Interviewer: The target is ribosome-binding factor A from Oscillospiraceae.

Target sequence: MASTKIERLNEDIKRELISIVSQMKDPRLDCFLTIMRVETAPDLTNAKVHISVLEGDQACEDAIKALKKGQGFIRGELSKRLHIKRSPEFTFVKDEGAAYAQKINEILRNINKNDN

Starting nanobody, numbered sequentially: EVQLVESGGGLVQPGGSLRLSCAASGGSISYKPTGWFRQAPGKEREFVAAINLRAGKTAYADSVKGRFTISADNSKNTAYLQMNSLKPEDTAVYYCAKESRANDFDWGQGTLVTVSS

Predicted complex (target, then binder):
């Protein structure tokens, strides 16, 4: 139940990233994309964002390039939404080790949380 | 919220063919990807195929490449899954899904495909 300050920040960033990424228009983001986890550095300057794309590795790599290109937009939006002066710099990486079933279960589990 | 209705499931012999349809309403088939997933008895739901009309791209799970073809007809707001060379291992409930946003999908009710002698 209780979370550390970093763990709560990671949860808040993940929630906002889901919304922010969904607003981005780059066609490379038109895929079945899941944000699996966010890991913010203790000094709050950087965060790693683990991405899964069901279409496969090439589609995931393309999505990561689009996210990297859009980092300024993402950070600007995040700062506004979380009311922070400076968002961490994001590194978007392919999520390693997640099976298709685990990825789909994450999507199904989050439907009720996000859709309300 | 996009509503999805699958149809076209049924009983078919190994080596046969079947075409599934996914009719969408409440949103355009051309916005965001549309995909097919399946769930066999006792197994977890797995990805089958996806189409991104704006990018003109398709993707397939390795287990169905060369046998299944996903397509879409924007004028009918409908996606299709052509399934050829069907095997007993393809027996599953097939679900259509459409991404509403990252981490969130709209799902259809499913249509049963049984491949059996």
């Amino acid at each position: 139940m209780a979370s550390t300050k970093i763990e709560r920040l990671n949860e808040d960033i993940k929630r906002e990233l889901i919304s922010i990424v969904s607003q981005m228009k780059d066609p490379r983001l038109d895929c079945f994309l899941t944000i699996m986890r966010v890991e913010t550095a203790p000094d709050l300057t950087n965060a790693k964002v683990h991405i899964s794309v069901l279409e496969g590795d090439q589609a995931c790599e393309d999505a990561i390039k689009a996210l990297k290109k859009g980092q300024g937009f993402i950070r600007g939006e995040l700062s506004k939404r979380l009311h922070i002066k400076r968002s961490p710099e994001f590194t978007f990486v392919k999520d390693e080790g997640a099976a298709y079933a685990q990825k789909i279960n994450e999507i199904l589990r989050n439907i009720n949380k996000n859709d309300n | 919220e996009v509503q999805l209705v699958e149809s076209g499931g049924g009983l078919v012999q190994p080596g046969g063919s079947l075409r599934l349809s996914c009719a969408a309403s409440g949103g355009s088939i051309s916005y965001k990807p549309t995909g097919w997933f399946r769930q066999a008895p006792g197994k977890e739901r797995e990805f089958v195929a996806a189409i991104n009309l704006r990018a003109g791209k398709t993707a397939y799970a390795d287990s169905v490449k060369g046998r299944f073809t996903i397509s879409a007809d924007n004028s009918k707001n409908t996606a299709y899954l052509q399934m050829n060379s069907l095997k007993p291992e393809d027996t599953a409930v097939y679900y259509c899904a459409k991404e509403s946003r990252a981490n969130d999908f709209d799902w259809g009710q499913g249509t049963l495909v049984t491949v059996s002698s």

Designer: Every structure and outcome here is a computed prediction, and none is an assay measurement.

Interviewer: The first variant is R54Y+D104S. What do those nanobody residues touch?

Designer: R54 in CDR2 forms a salt bridge with the target's D30, while D104 in CDR3 only grazes its N110 and N114. The variant ranks far worse than the starting design, our baseline, and has no reliable binding pose. Tyrosine cannot replace arginine's positive charge, which may matter, though either substitution could be responsible.

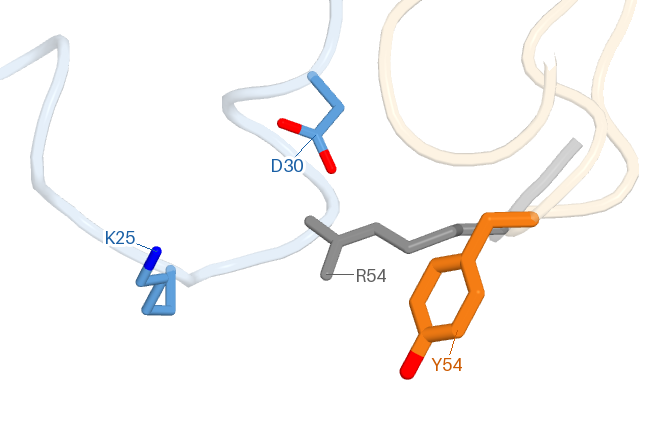
R54Y beside target K25 and D30, with the old side chain gray, the new one orange and target residues blue. Dashes in these pictures mark polar contacts in a single prediction; the discussion ignores those that don't recur across predictions.

Interviewer: What about T34W+N103F?

Designer: T34 in CDR1 brushes the target's F32. N103 in CDR3 rests against target I18, T34 and I35, and hydrogen-bonds to the backbones of L33 and I35. Predicted affinity falls steeply, and no convincing complex emerges. Phenylalanine lacks asparagine's hydrogen-bonding amide, and either new ring could crowd the interface.

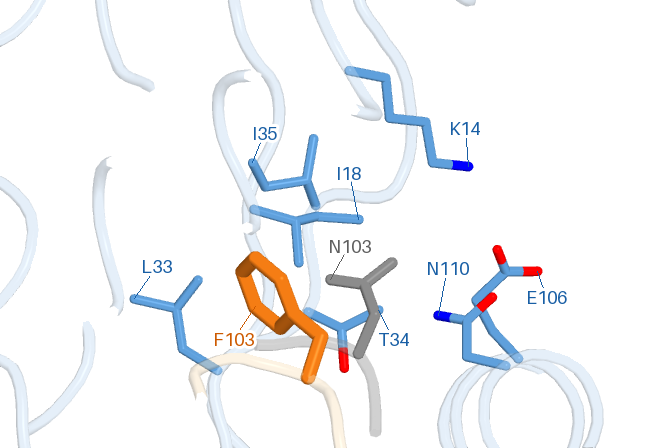
N103F with target I18, L33, T34 and I35.

Interviewer: And D104S alone, replacing the aspartate that grazes target N110 and N114?

Designer: It ranks about level with the baseline, which stays. The serine makes no lasting target contact. The aspartate seems dispensable, pointing to R54Y as the likelier problem in the first variant.

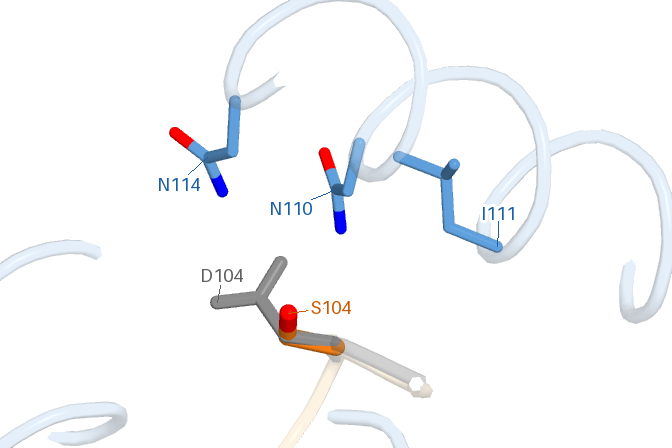
D104S near target N110, I111 and N114.

Interviewer: How does A97M+N103T fare?

Designer: A97 in CDR3 lightly touches target F32, and N103 is bonded to the target's L33–I35 strand. This is expected to be a much weaker binder, with no dependable pose. Threonine is polar, but its shorter, branched side chain may not reach where asparagine does. Methionine's added bulk is an equally open explanation.

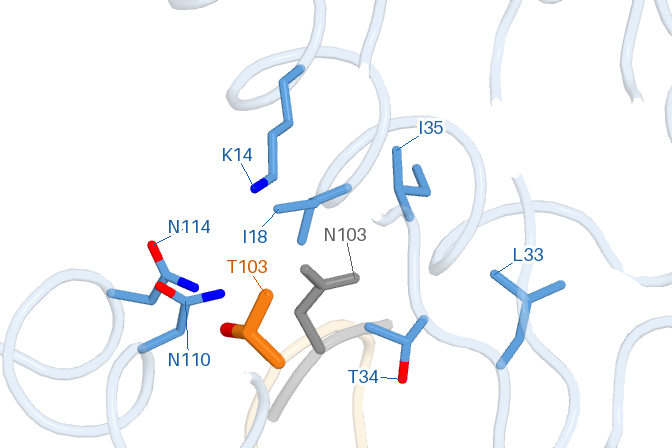
N103T, overlaid on the baseline pose, with target I18, L33, T34 and I35.

Interviewer: Next is A97S+A102G.

Designer: Besides A97's light touch on target F32, this affects A102 in CDR3, which lies against target I18 and hydrogen-bonds through its backbone to S22. The pair underperforms badly in silico, leaving the pose uncertain. Glycine removes a nonpolar contact and may loosen the loop, but serine's effect can't be separated from that.

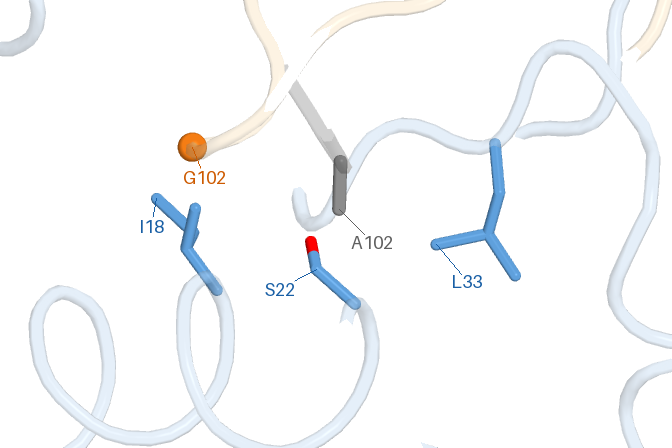
A102G, overlaid on the baseline pose, with target I18, S22 and L33.

Interviewer: What happens with A102V+F105M?

Designer: A102 sits on target I18 and S22, and F105, also in CDR3, contacts target F32 and I107. Predicted affinity rises, making this the new baseline. V102 keeps the S22 bond and nestles among target I18, V21, S22, L33 and I35, while M105 keeps phenylalanine's partners. Nanobody N52 and R101 lose their packing against target D30 and I18, respectively. Valine plausibly fills a hydrophobic hollow between helix and strand, although methionine may contribute too.

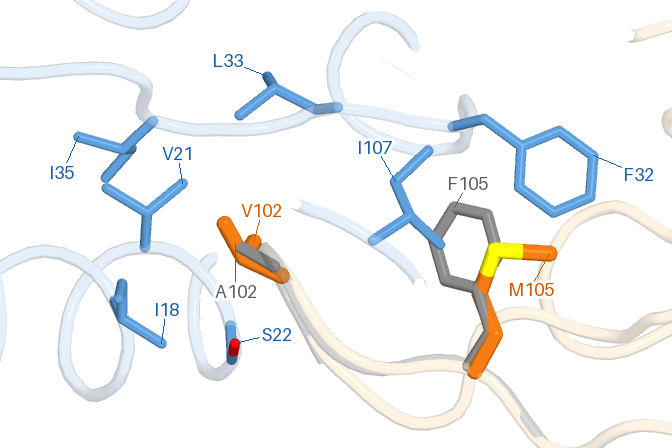
A102V+F105M with target I18, V21, S22, F32, L33, I35 and I107.

Interviewer: And N103D+D104E?

Designer: N103 holds the target strand, while D104 skims target N110 and I111. The variant ranks far worse. D103 touches target T34 and makes a backbone hydrogen bond to N110, but the L33 and I35 bonds are gone. E104 only grazes N110. Elsewhere, nanobody R54 reaches target K25 and P27, K57 pairs with target D62, and W107 leaves target L108. Aspartate's side chain cannot donate a hydrogen bond as asparagine's does, which probably undermines the grip on the strand, though E104 isn't tested alone.

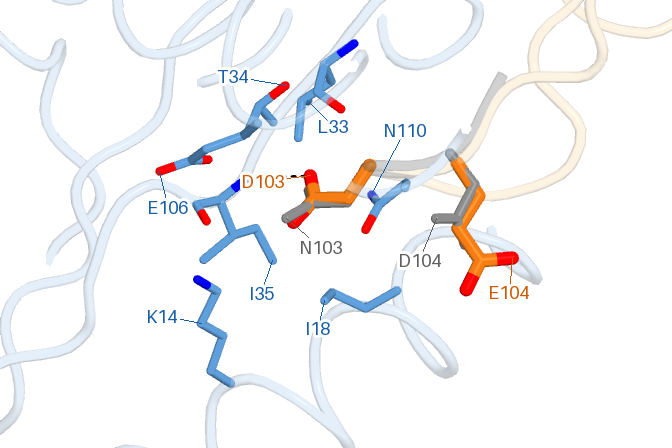
N103D+D104E with target I18, L33, T34, I35 and N110.

Interviewer: What do the predictions say about P33D+V102F?

Designer: P33 in CDR1 lies against the target's D30, C31 and F32 loop, and V102 occupies the hollow by target I18 and V21. A far weaker binder is expected, and no pose is trustworthy. Aspartate could be repelled by target D30, phenylalanine could overfill the hollow, or both.

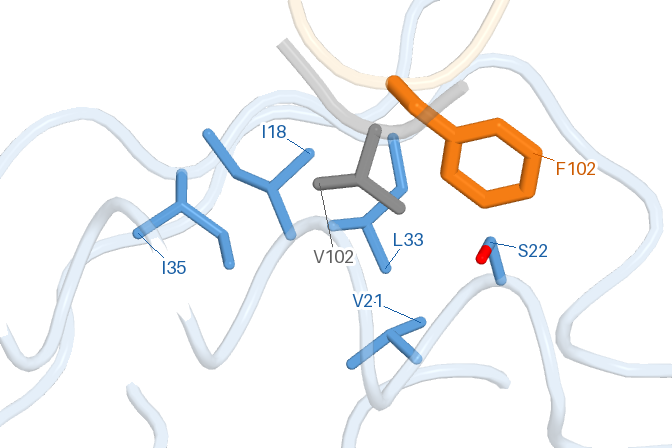
V102F with target I18, V21, S22, L33 and I35.

Interviewer: Take R101H by itself.

Designer: R101 in CDR3 has only glancing contact with target I18, S19 and S22. With histidine, predicted affinity falls. H101 still brushes I18 and S22, so the contacts don't really explain the drop.

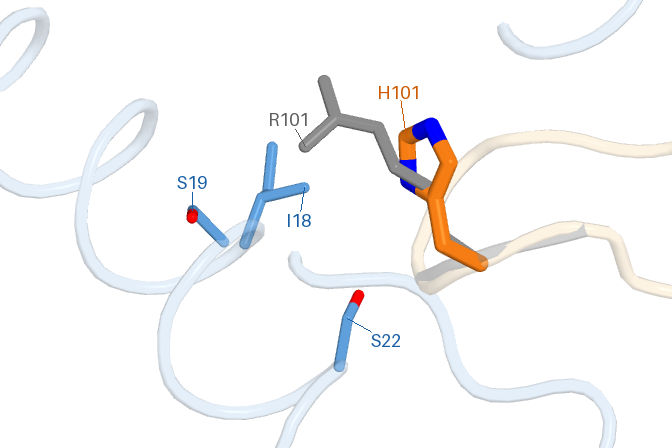
R101H beside target I18, S19 and S22.

Interviewer: How about V102G+N103G?

Designer: These neighbors fill the target's hollow and bond to its strand, respectively. The variant underperforms heavily in silico and yields no credible pose. Both side chains disappear, and consecutive glycines probably make the loop too flexible to hold its backbone bonds.

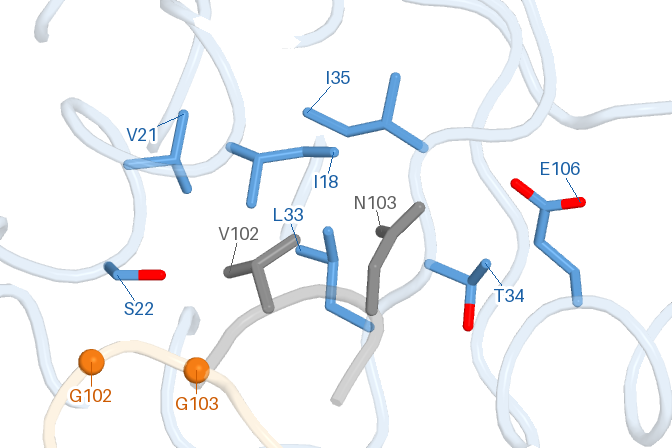
V102G+N103G, overlaid on the baseline pose, with target I18, V21, S22, L33, T34 and I35.

Interviewer: What does E99R do?

Designer: E99 in CDR3 contacts target F32 and hydrogen-bonds to the backbone of L33. The variant outperforms the baseline in silico and replaces it. R99 stays against F32 but bonds to the backbone of target C31 instead. Arginine is a long hydrogen-bond donor suited to backbone carbonyls, and a positive charge may also sit better near the target's acidic D30.

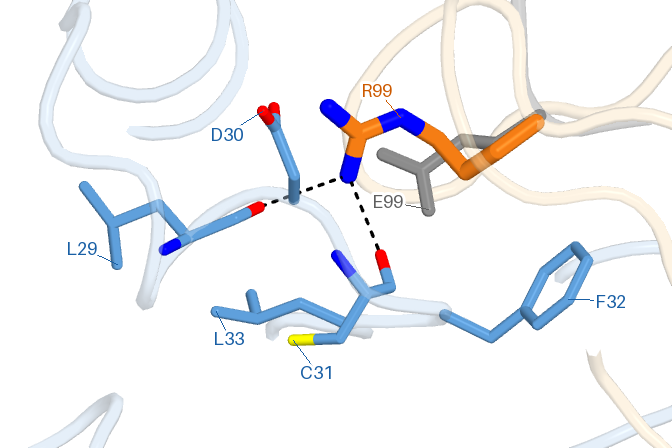
E99R with target L29, D30, C31, F32 and L33.

Interviewer: Now A50L+V102L.

Designer: A50 in CDR2 meets target F32 and E55, and V102 sits in the hollow. Predicted affinity falls sharply. L50 adds target L54. L102 keeps the S22 backbone bond but no longer packs against that residue. Nanobody R99 gains a bond to target L33, yet K32 loses a salt bridge with target D30, and framework F37 and R45 come off target L54 and I104. One or both leucines may be wedging the surfaces apart.

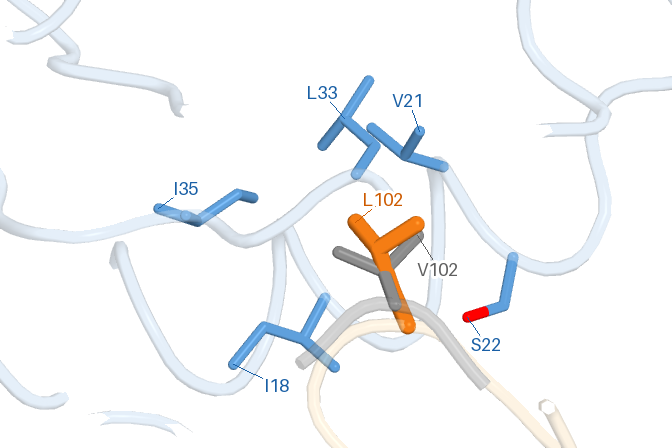
V102L with target I18, V21, S22, L33 and I35.

Interviewer: And P33Y+A59Y?

Designer: P33 rests on the target's D30–F32 loop, and A59 in CDR2 touches target E55. This ranks far worse. Y33 keeps proline's partners, and Y59 adds the target's own A59. Nanobody K32 gains packing on target D30, but N52 loses its bond to that residue's backbone, and F37 trades target I104 for F32. The larger rings may shift the nanobody out of its fit, though I can't say which one matters.

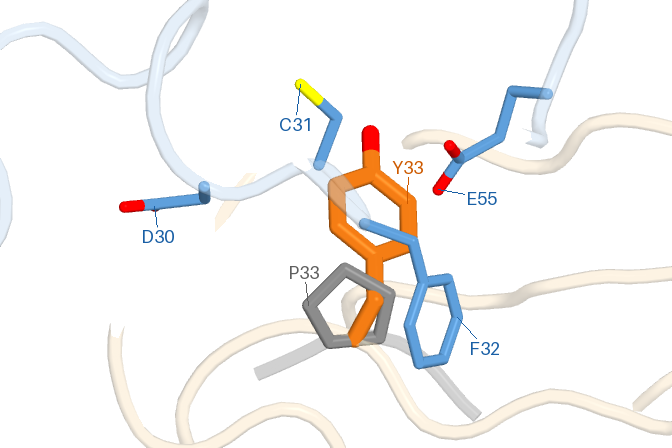
P33Y with target D30, C31, F32 and E55.

Interviewer: What about A55L?

Designer: A55 in CDR2 has no consistent contact with the target. Predicted affinity is essentially unchanged, so alanine stays. Leucine reaches target P27, but a contact at the rim apparently adds little.

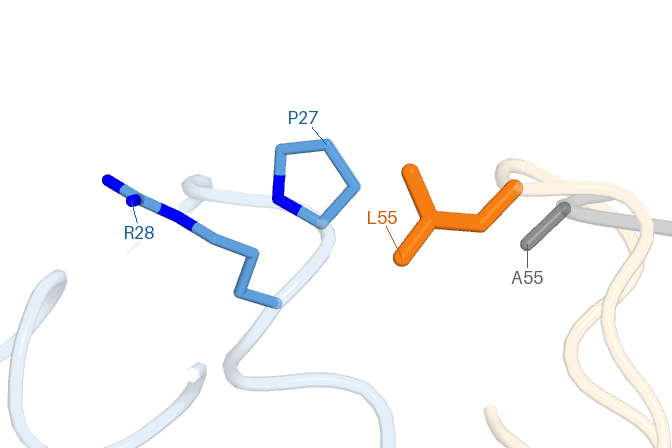
A55L near target P27 and R28.

Interviewer: How does P33A+N52L compare?

Designer: P33 lies along target D30, C31 and F32, and N52 in CDR2 hydrogen-bonds to the D30 backbone. This is expected to be a stronger binder and becomes the baseline. A33 forms a backbone-to-backbone hydrogen bond with D30 while still touching C31 and F32. Nanobody L52 and R99 now pack against D30, although K32 loses its salt bridge there. Alanine has the backbone NH that proline lacks, a plausible source of the gain, but leucine may share the credit.

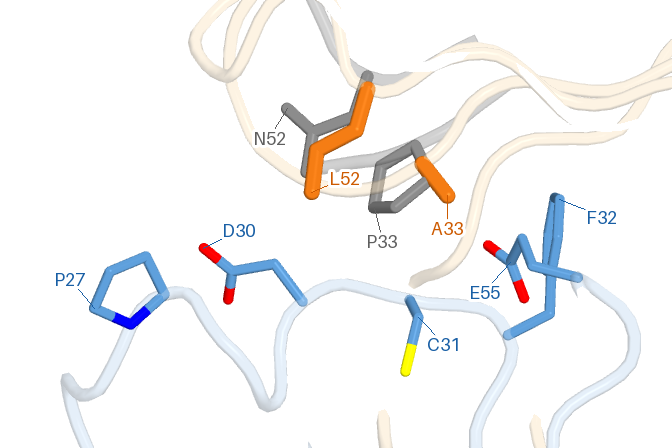
P33A+N52L with target P27, D30, C31, F32 and E55.

Interviewer: Then A33S, at the alanine bonded to target D30 and touching C31 and F32?

Designer: It ranks about the same, and A33 is retained. Serine keeps those contacts and adds a hydrogen bond to target E55. That bond may merely repay the cost of taking water away from the hydroxyl.

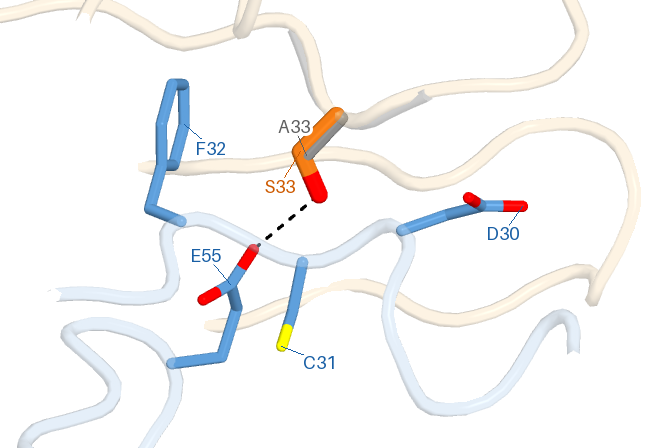
A33S with target D30, C31, F32 and E55.

Interviewer: And R101L?

Designer: R101 still just skims target I18, S19 and S22. The variant performs on a par with the baseline in silico and isn't adopted. L101 settles against S22. Nanobody L52 gains target C31 and R54 reaches target K25 and P27, while R99 stops packing on target D30. Since leucine is tolerated, lost charge alone is unlikely to explain the histidine result.

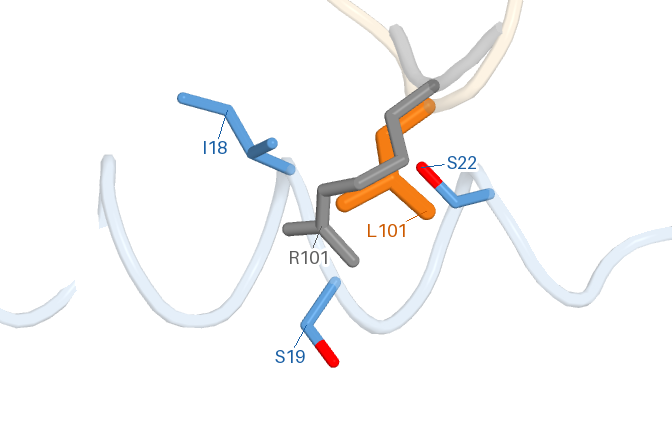
R101L beside target I18, S19 and S22.

Interviewer: What comes of A33P+G35E?

Designer: A33 bonds to target D30 and touches C31 and F32, while G35 in CDR1 barely meets F32. The pair ranks far worse, without a well-defined pose. Proline gives up the backbone NH, but earlier baselines accommodate it. I therefore suspect the glutamate, which puts bulk and charge beside hydrophobic F32, although it isn't tested separately.

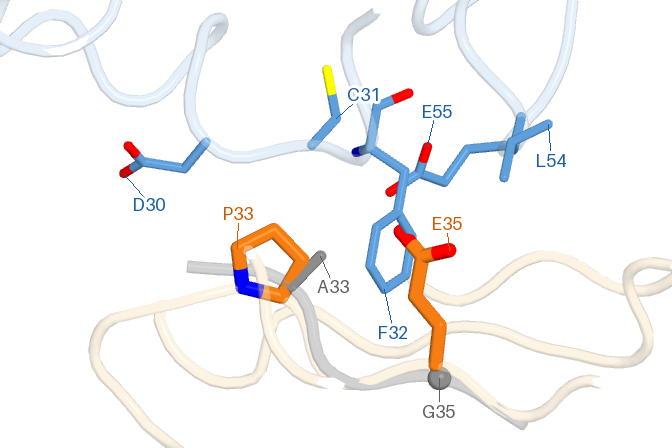
A33P+G35E, overlaid on the baseline pose, with target D30, C31, F32, L54 and E55.

Interviewer: What about D104S on the current baseline?

Designer: Here D104 only grazes target N110. Predicted affinity holds steady, so the baseline stands. S104 brushes target I111, N114 and D115. Nanobody E44 gains target N105, and M105 takes over target I111 from W107. Again, this aspartate seems to contribute little.

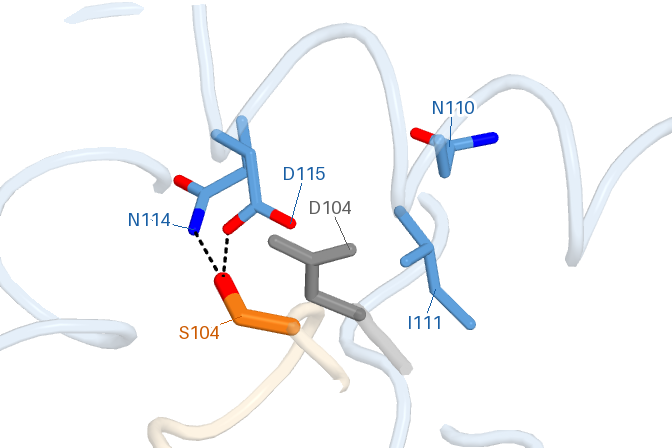
D104S near target N110, I111, N114 and D115.

Interviewer: Which design is best overall?

Designer: The one carrying P33A+N52L+E99R+A102V+F105M. It ranks far better than the start, and its interface is predicted with confidence.

Final sequence: EVQLVESGGGLVQPGGSLRLSCAASGGSISYKATGWFRQAPGKEREFVAAILLRAGKTAYADSVKGRFTISADNSKNTAYLQMNSLKPEDTAVYYCAKRSRVNDMDWGQGTLVTVSS

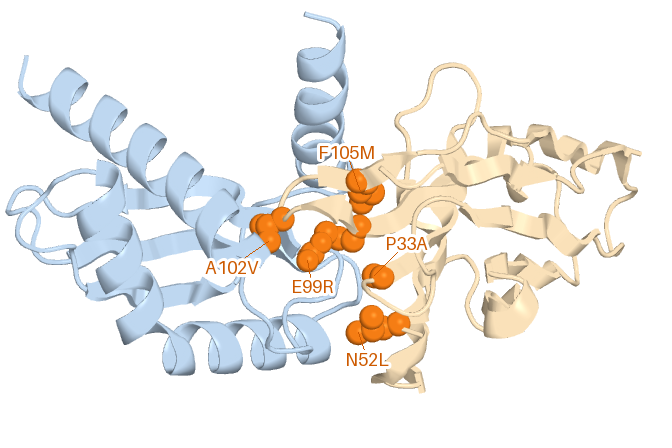
The final complex, with the target pale blue, the nanobody pale orange and side chains that differ from the start as orange spheres.

Interviewer: So what does this target want from a binder?

Designer: The predictions favor a CDR3 that fits closely between the target's I18–S22 helix segment and its L33–I35 strand. That means a compact hydrophobic residue, valine, at nanobody position 102, and asparagine at 103 to bond to the strand. Every variant replacing N103 ranks far worse, as does every one with glycine, leucine or phenylalanine at 102, though all carry a second substitution.

At the target's L29–F32 loop, they favor partners for the backbone: arginine at nanobody position 99, and a small residue with a free NH at 33, alanine or serine, alongside L52. Nanobody M105 covers target F32 and I107, while framework F37, R45, F47 and W107 cover a hydrophobic surface formed by target L54, I104, L108 and I111.

The predictions suggest keeping nanobody R54 and avoiding histidine at 101. They also counsel caution with added bulk at nanobody positions 33, 34, 35, 50, 59 and 97, and with acidic residues at 33, 35, 99 and 103, though most of that evidence comes from paired substitutions. Leucine at 55 or 101 and serine at 104 are tolerated, but bring no predicted gain.